# Substitutions in a minibinder against a DUF4369 domain-containing protein

The target was a DUF4369 domain-containing protein from Bacteroidota.

Target sequence: MEQLTGKLVAISPALANDPIFKQGQIGIIAMADLKSGTANVVFSSGELGRYSSDALLVLKDKRDLYQDIMTGVREMDGDTFRQLLDINMKQEHADYLHQSAAMKIALSNPEVLKHSTVSLEEHLSIDLGKDINHDKVFER

Starting minibinder sequence: GPEAIKDYVLRARIPDGDKVQDLEVPFTIDESKYDFSDASAFEDPLKITVPREKGPDVTIFVVVTEDGPRVYTNYLSVEYELTRVN

The two are predicted to dock like this:
């Protein structure tokens, strides 16, 4: 199971209601509850918000993003293409400075956001399909 | 300025079956590098991944916030203390 504590996320700009008004903002998962499908997210202000995993966005895997860029390049305007490439280049660096800068670019343009992110819910579904959970399914 | 540079020691005790792993990690935060008015501005926070003989890895994570550094873990039995030393 992927450890989610410390993972950088954005609050979906499309989230209808948020008591602390963090739509379109970046935070870090403090703790996740996979059984309920929720996560606590800390922001630079020190505020803590609780969100369902479908309200949280993560950057796509860098290889998947590169594939999407190259597959769709002829259908993108030039600014979207350049911004997606910039995100993809920043993803070569694991540190939070580069990762947060990449997410900030993604949040600046709805078309860029659509191509560069997936919900945390979708991300977890993909990871579960790739991984075997020995603690719950195969440990015998 | 130099007033924004703060030194800390993180001490933690991490259960590992019948044993305990003890950590002592000094680190420095230059608070002038953080833009707390921009919620997207996270710098390189301290992240420590501790493998265990008896259980999943434990992550200890220090987030610099407007109210100072805050410590989070993925394992509630971790005992920790964060001390400012300057």
């Amino acid at each position: 199971m992927e450890q989610l504590t410390g993972k950088l996320v954005a609050i979906s700009p499309a989230l209808a209601n948020d008591p602390i008004f963090k739509q379109g903002q970046i935070g870090i998962i403090a703790m996740a509850d996979l059984k309920s499908g929720t996560a606590n997210v800390v922001f630079s202000s020190g505020e803590l918000g609780r969100y369902s995993s479908d309200a949280l966005l993560v950057l796509k895997d860098k290889r998947d993003l590169y594939q999407d860029i190259m597959t769709g390049v002829r259908e993108m305007d030039g600014d979207t293409f350049r911004q997606l490439l910039d995100i993809n280049m920043k993803q070569e660096h694991a540190d939070y400075l580069h990762q947060s800068a990449a997410m900030k670019i993604a949040l600046s343009n709805p078309e860029v956001l659509k191509h560069s992110t997936v919900s945390l819910e979708e991300h977890l579904s993909i990871d579960l399909g790739k991984d075997i959970n020995h603690d719950k399914v195969f440990e015998r | 300025g130099p007033e924004a540079i703060k030194d800390y020691v993180l001490r933690a005790r991490i259960p590992d079956g019948d044993k305990v792993q003890d950590l002592e990690v000094p680190f420095t935060i230059d608070e002038s590098k953080y833009d707390f008015s921009d919620a997207s501005a996270f710098e390189d926070p301290l992240k420590i991944t501790v493998p265990r003989e008896k259980g999943p890895d434990v992550t200890i994570f220090v987030v610099v916030t407007e109210d100072g550094p805050r410590v989070y873990t993925n394992y509630l039995s971790v005992e920790y203390e964060l001390t400012r030393v300057n």

No binder described here was made or tested; all structures and binding effects are predictions.

## 1. F42V

The loop substitution F42V was predicted to impair binding relative to the starting design. Binder Phe42 had rested against target Ile26, Gly27, Ile28, Phe43 and Ser44, whereas the valine variant could not be placed reliably. Valine was probably too short to cover this largely nonpolar patch. The starting design remained the current lead.

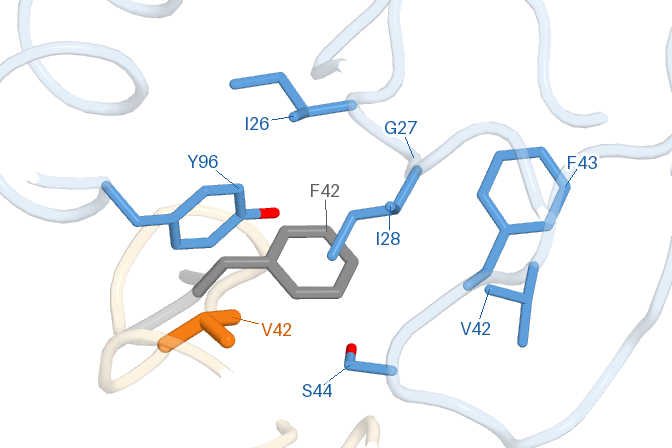
F42V is shown with the old side chain in gray, the new one in orange and target residues, including Ile26, Ile28 and Phe43, in blue. Here and below, any dashes link polar atoms that lie close in one sampled model; the discussion ignores those that don't recur across predictions.

## 2. E66Y

With E66Y, in another loop, predicted binding was weaker. Binder Glu66 had made a backbone-to-backbone hydrogen bond with target Ser44 and lain against target Ser45. The variant gave no dependable complex and was dropped. A backbone bond does not require glutamate, so the ring may have acted indirectly, by disturbing the loop.

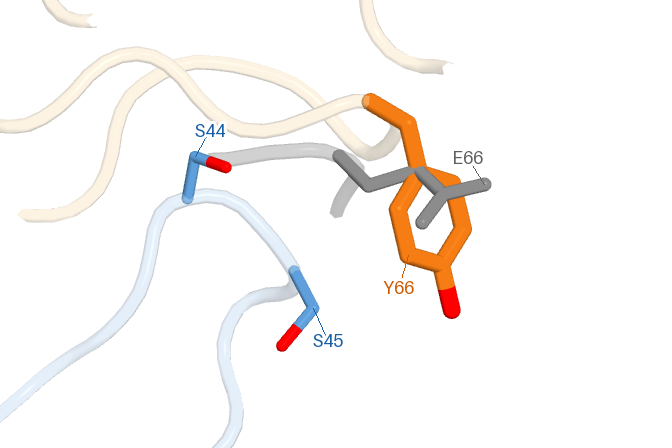
E66Y is shown beside target Ser44 and Ser45.

## 3. D67K

The neighboring loop substitution D67K was predicted to improve binding, and the variant became the current lead. Both aspartate and lysine only grazed target Ser45. Elsewhere, binder Phe61 lost contact with target Tyr96, and binder Arg70 lost its packing and hydrogen bond with target Gly46. These contacts did not explain the benefit of reversing the charge.

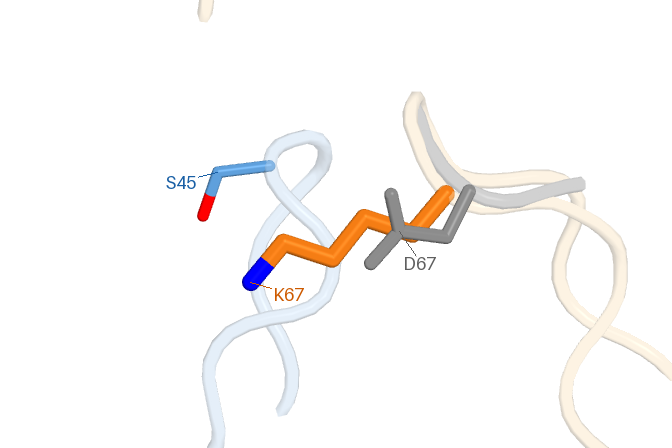
D67K is shown with target Ser45.

## 4. E66P and Y75K

The modelled interaction got much weaker with the loop substitutions E66P and Y75K, and neither was kept. Binder Glu66 had bonded to the backbone of target Ser44, and binder Tyr75 had touched target Glu139; the variant's position was uncertain. Proline restricts the backbone and lacks an amide hydrogen, which could have disrupted that bond, although the lysine may also have contributed.

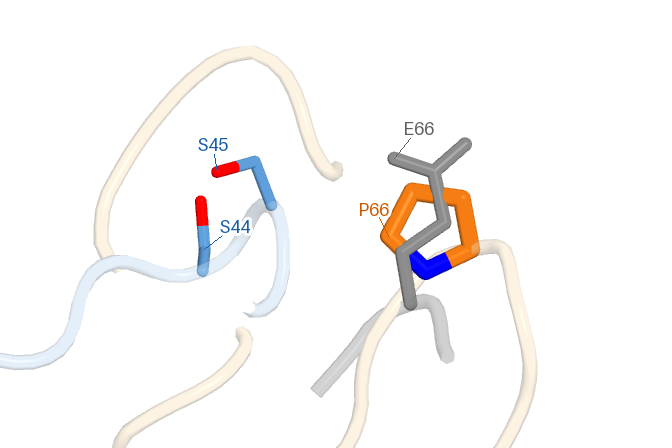
E66P appears next to target Ser44 and Ser45.

## 5. F42Y and Y75D

Together, the loop substitutions F42Y and Y75D were predicted to boost binding greatly, and both entered the current lead. Binder Tyr42 retained packing against target Ile26, Ile28, Ser44 and Tyr96, along with a backbone hydrogen bond to target Leu97. It also reached target Leu8 and formed hydrogen bonds with the backbone of target Ile26 and Ser44. Binder Asp75 gave up the tyrosine's contact with target Glu139 and merely brushed target Met31.

Binder Glu43 and Val63 gained contacts with target Leu97 and Ile28, respectively, while binder Phe36 and Ser40 loosened from target Ser44 and Ile26. Adding a hydroxyl while preserving the ring plausibly suited a nonpolar patch edged by backbone groups, but neither substitution was examined alone.

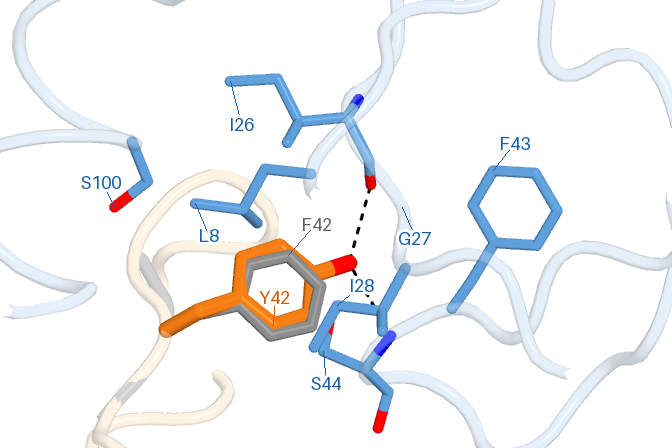
F42Y is shown among target residues including Leu8, Ile26, Ile28 and Ser44.

## 6. F61H

F61H, in the fourth strand, was predicted to diminish binding sharply and was set aside. Binder Phe61 had covered target Thr5, Gly6 and Ile28, and no reliable arrangement emerged with histidine. The more polar ring may have been poorly suited to burial against this surface.

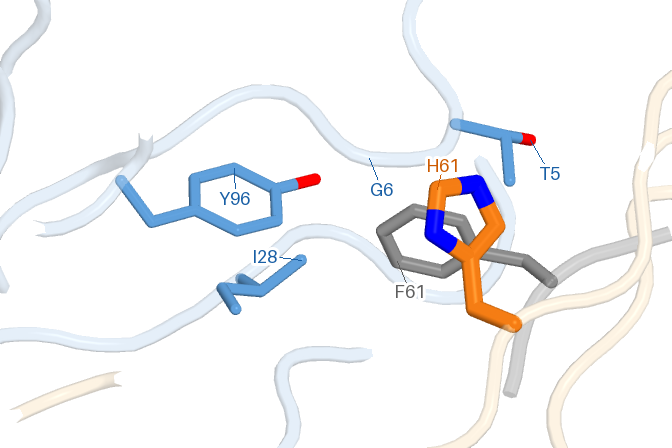
F61H is shown with target Thr5, Gly6, Ile28 and Tyr96.

## 7. E43Q and Y72R

This round paired E43Q in a loop with Y72R in the fifth strand, and predicted binding was much weaker. Binder Glu43 had leaned on target Leu97, while Gln43 scarcely reached target Tyr96. Binder Tyr72 had spanned target Ala30, Val42 and Leu48, of which Arg72 retained only Ala30. Binder Tyr42, Asp44 and Val63 also lost some packing. A charged group probably fitted poorly on the nonpolar patch, though the two effects were not separated. The current lead stood.

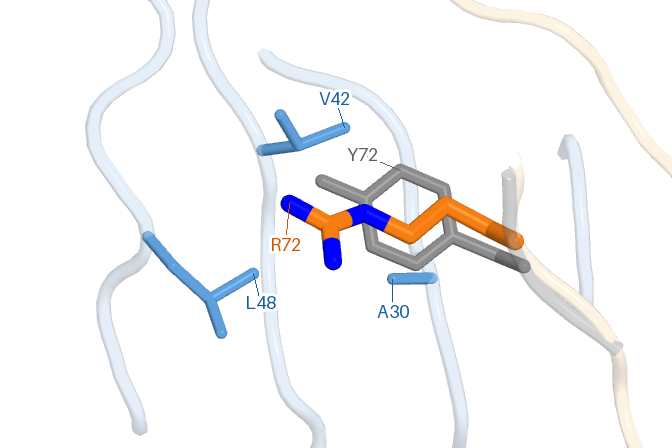
Y72R appears with target Ala30, Val42 and Leu48.

## 8. F36N and D38S

The loop pair F36N and D38S was predicted to impair binding severely and was discarded. Binder Asp38 had formed a salt bridge with target Lys104, while binder Phe36 had only skimmed target Ser44. The variant had no well-defined binding position. Loss of the charge pair, the aromatic ring or both could have been responsible.

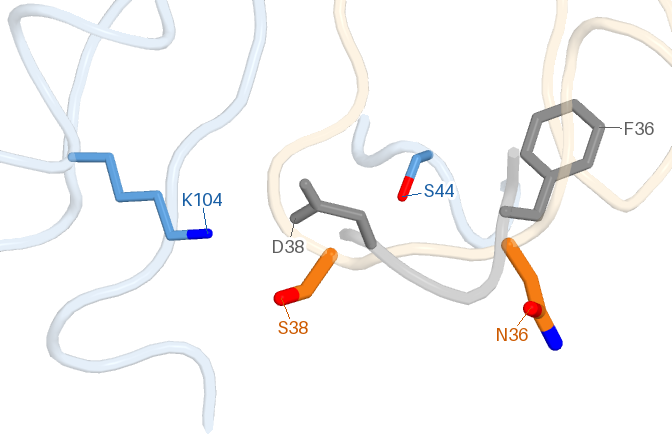
D38S and F36N are shown near target Ser44 and Lys104, with the variant laid onto the earlier design's pose.

## 9. F36W and D44T

Combining the loop substitutions F36W and D44T made the modelled interaction far weaker, so the current lead was unchanged. Binder Asp44 had packed against target Asp95 and Tyr96 and hydrogen-bonded to the Tyr96 backbone. Threonine removed the like-charge pairing with target Asp95, yet the variant could not be positioned with confidence. The hydrogen bond may have outweighed any repulsion, or tryptophan may have been too bulky at binder position 36.

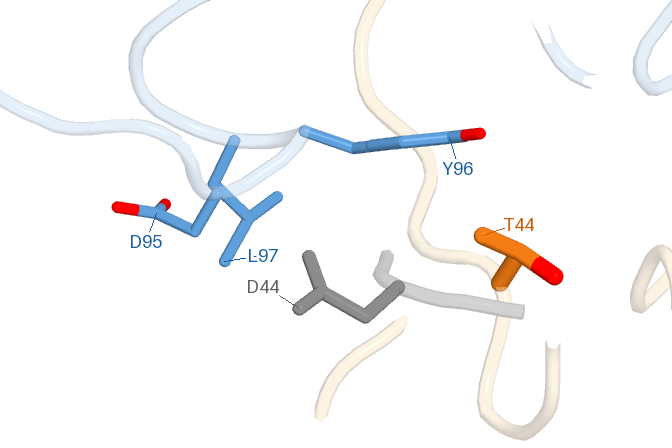
D44T is shown beside target Asp95, Tyr96 and Leu97.

## 10. P45M

Predicted binding was far weaker after the loop substitution P45M, which was not retained. Binder Pro45 had sat against target Tyr96, and methionine yielded no trustworthy complex. Proline's compact, rigid ring may have held the loop in a shape that a long, flexible side chain could not support.

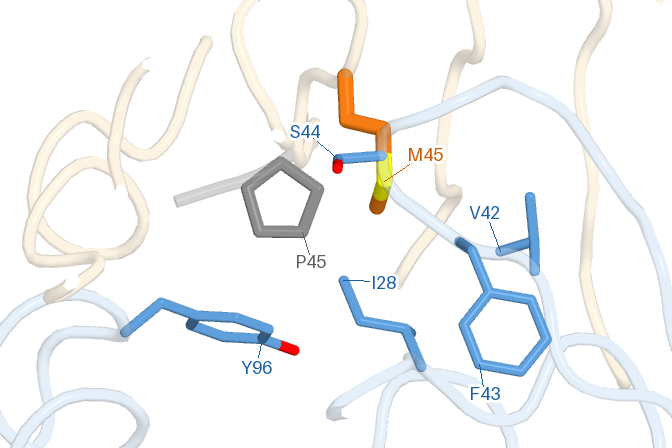
P45M is shown near target Ile28, Val42 and Tyr96, with the variant superimposed on the earlier design's pose.

## 11. F61Q and Y72M

F61Q and Y72M, in the fourth and fifth strands, were predicted to diminish binding, and neither was carried forward. Binder Gln61 exchanged packing on target Thr5, Gly6 and Ile28 for a hydrogen bond to target Tyr96. Binder Met72 kept target Ala30 but met Thr5 and Ile28 in place of Val42 and Leu48. Binder Tyr42 also lost packing with target Leu8 and Ile26. New hydrogen bonds, including one from binder Arg70 to target Gly46, apparently did not compensate for the rearranged packing.

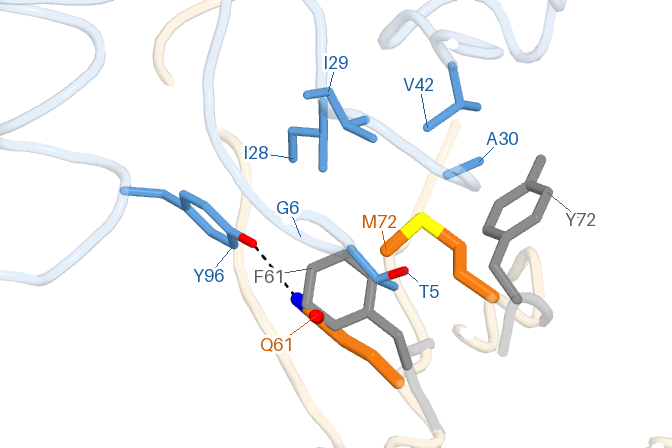
Y72M and F61Q appear among target residues including Thr5, Ile28, Ala30 and Tyr96.

## 12. F61V

With F61V in the fourth strand, the modelled interaction got much stronger, and this variant became the current lead. Binder Val61 stayed against target Thr5 and Gly6 but no longer reached Ile28. Binder Thr59 gained packing on target Thr5, and binder Tyr72 lost contact with target Leu48.

Valine favors strands, and its smaller size may have let the sheet settle more comfortably against the target. Together with the histidine and glutamine variants, this suggested a preference for a compact, nonpolar side chain, although the contacts alone did not account for so large a gain.

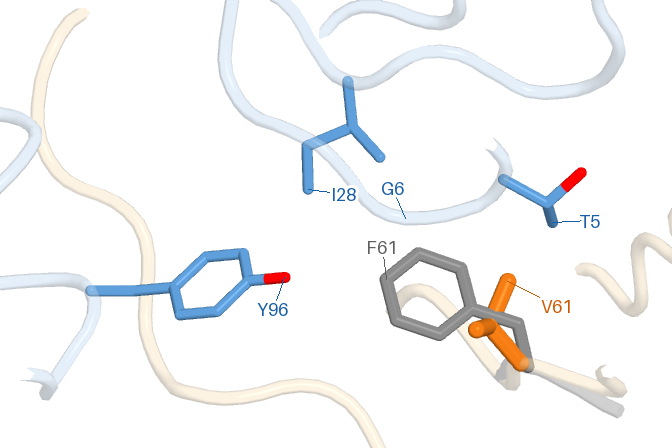
F61V is shown with target Thr5, Gly6, Ile28 and Tyr96.

## 13. L76T

The loop substitution L76T was predicted to impair binding and was dropped. Binder Leu76 and Thr76 both lay against target Met31, and binder Asp44 was no longer close to the like charge of target Asp95, so the contacts offered no clear explanation. The larger, more hydrophobic leucine may simply have covered the methionine better.

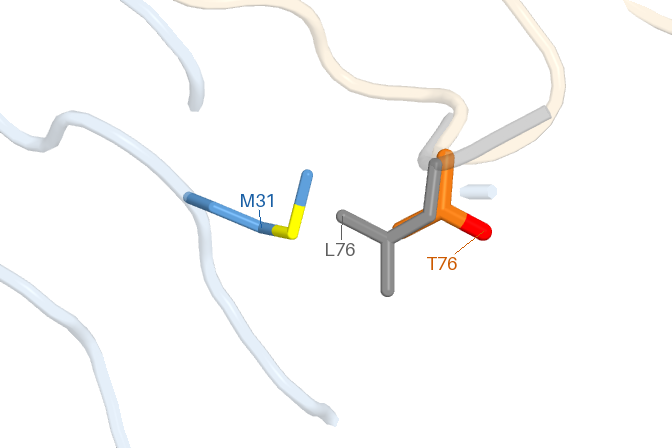
L76T appears beside target Met31.

## 14. N74L and D75V

When the loop substitutions N74L and D75V were combined, predicted binding was much weaker. Binder Asn74 had hydrogen-bonded to target Gln3, whereas Leu74 made only glancing contacts with that residue and others nearby. Binder Val75 had no consistent partner, and binder Asp44 and Thr59 lost packing on target Tyr96 and Thr5, respectively. The pair seemingly sacrificed a polar interaction without burying the added nonpolar surface, and it was not kept.

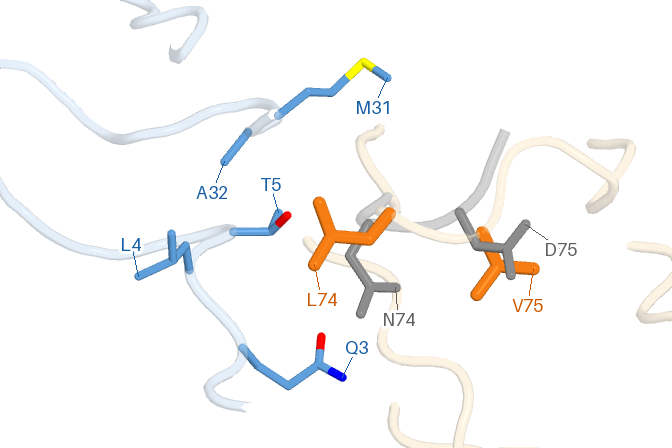
N74L and D75V are shown with target Gln3, Leu4, Thr5, Met31 and Ala32.

## 15. Y42M and P45V

Y42M and P45V, within one loop, made the modelled interaction weaker, leaving the current lead in place. Binder Met42 still covered target Ile26, Gly27 and Ile28, but lacked the tyrosine's hydrogen bonds and its contacts with target Leu8 and Tyr96. Binder Val45 kept target Tyr96 and added Ile28, while binder Asp44 lost its bond to the Tyr96 backbone. The missing hydrogen bonds were a likely cause, though either substitution could have contributed.

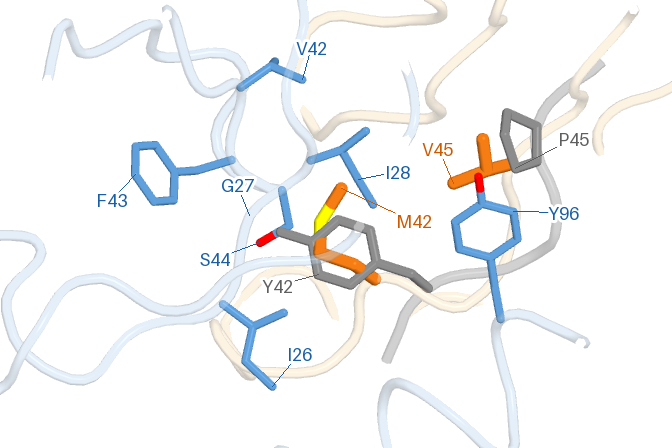
Y42M and P45V appear among target residues including Ile26, Ile28, Ser44 and Tyr96.

## 16. E43L

In the same loop, E43L was predicted to diminish binding and was not adopted. Binder Glu43 had contacted target Leu97, but Leu43 lay on target Gly27, Ile28 and Ser44. Binder Tyr42 lost its contact with target Leu8 and its hydrogen bond to Ile26, and binder Ser40 lost its bond to target Ser100. Leucine appeared to compete with the neighboring tyrosine for the same patch.

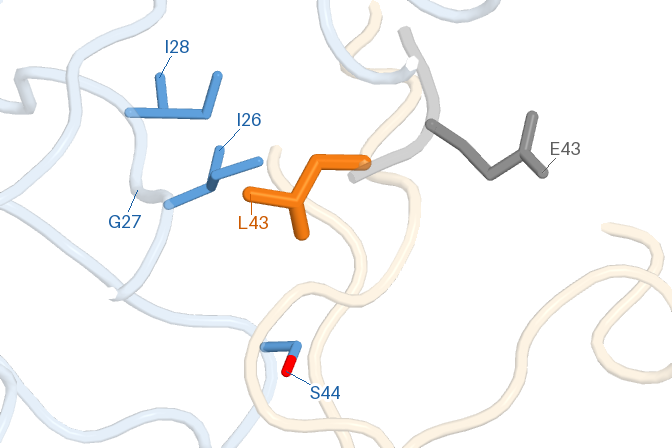
E43L is shown with target Ile26, Gly27, Ile28 and Ser44, with the old binder laid onto the new pose.

## 17. T65L

The loop substitution T65L left predicted binding far weaker than that of the current lead and was discarded. Binder Thr65 had rested on target Gly46, whereas Leu65 reached target Val42 and Ser44. Binder Val63 lost its own contact with target Val42, and binder Glu43 parted from target Leu97. The larger side chain probably displaced existing packing.

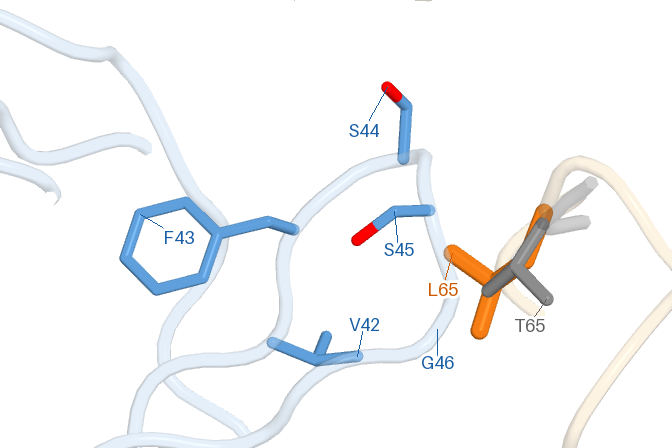
T65L appears near target Val42, Phe43, Ser44, Ser45 and Gly46.

## 18. A41T and Y72W

A41T in a loop and Y72W in the fifth strand were together predicted to impair binding greatly, and neither was retained. Binder Ala41 had lightly touched target Leu97 and Ser100, and binder Tyr72 had packed against target Ala30 and Val42. No convincing complex was obtained for the variant. Both substitutions added bulk, so crowding at either site was possible.

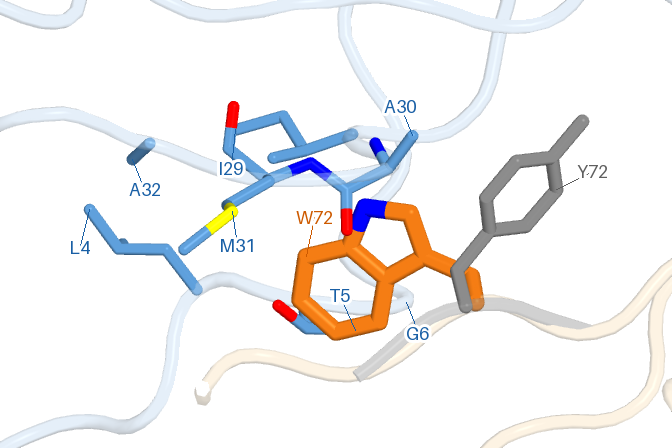
Y72W is shown near target Thr5, Ala30 and Met31, with the variant overlaid on the earlier design's pose.

## Final design and the target's preferences

The best design was the round 12 variant, carrying F42Y, F61V, D67K and Y75D. Its interface was modelled with confidence, and its predicted binding was much stronger than that of the starting design.

Final sequence: GPEAIKDYVLRARIPDGDKVQDLEVPFTIDESKYDFSDASAYEDPLKITVPREKGPDVTIVVVVTEKGPRVYTNDLSVEYELTRVN

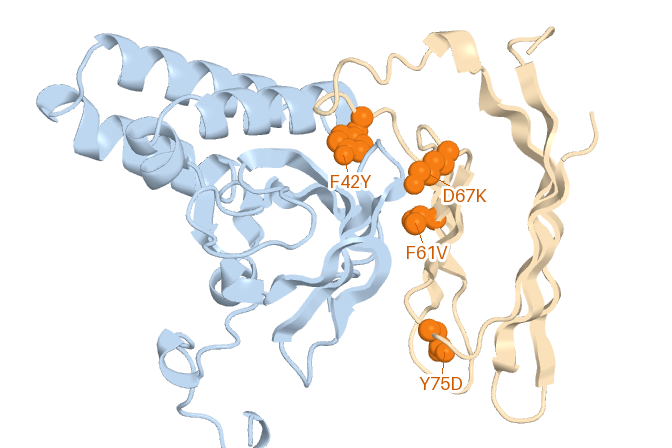
The whole final complex is shown with the target in pale blue, the binder in pale orange and the side chains that differ from the start as orange spheres.

The predictions favored an aromatic residue capable of hydrogen bonding at binder position 42, where tyrosine covered the patch around target Ile26 and Ile28 and bonded to the target's backbone. Binder Glu43, Asp44 and Pro45 extended this contact over target Asp95 to Leu97. On the binder's strands, the preferred arrangement had compact, nonpolar Val61 against target Thr5 and Gly6, Val63 against target Ile28 and Val42, and the Tyr72 ring over target Ala30 and Val42.

Around this core, the models favored a binder with small Thr65 at target Gly46, Glu66 pairing its backbone with target Ser44, polar Asn74 at target Gln3 and hydrophobic Leu76 at target Met31. Binder Lys67 helped without an evident contact to explain it. Support for binder Tyr42, Asp44, Tyr72, Asn74 and Asp75, and for retaining Phe36 and Asp38, came from paired substitutions and was less certain.

The predictions disfavored polar residues at binder position 61, loss of the ring at 42, replacement of Pro45 or Glu66, and leucine at 43 or 65, where new hydrophobic contacts came at the expense of those made by neighboring residues.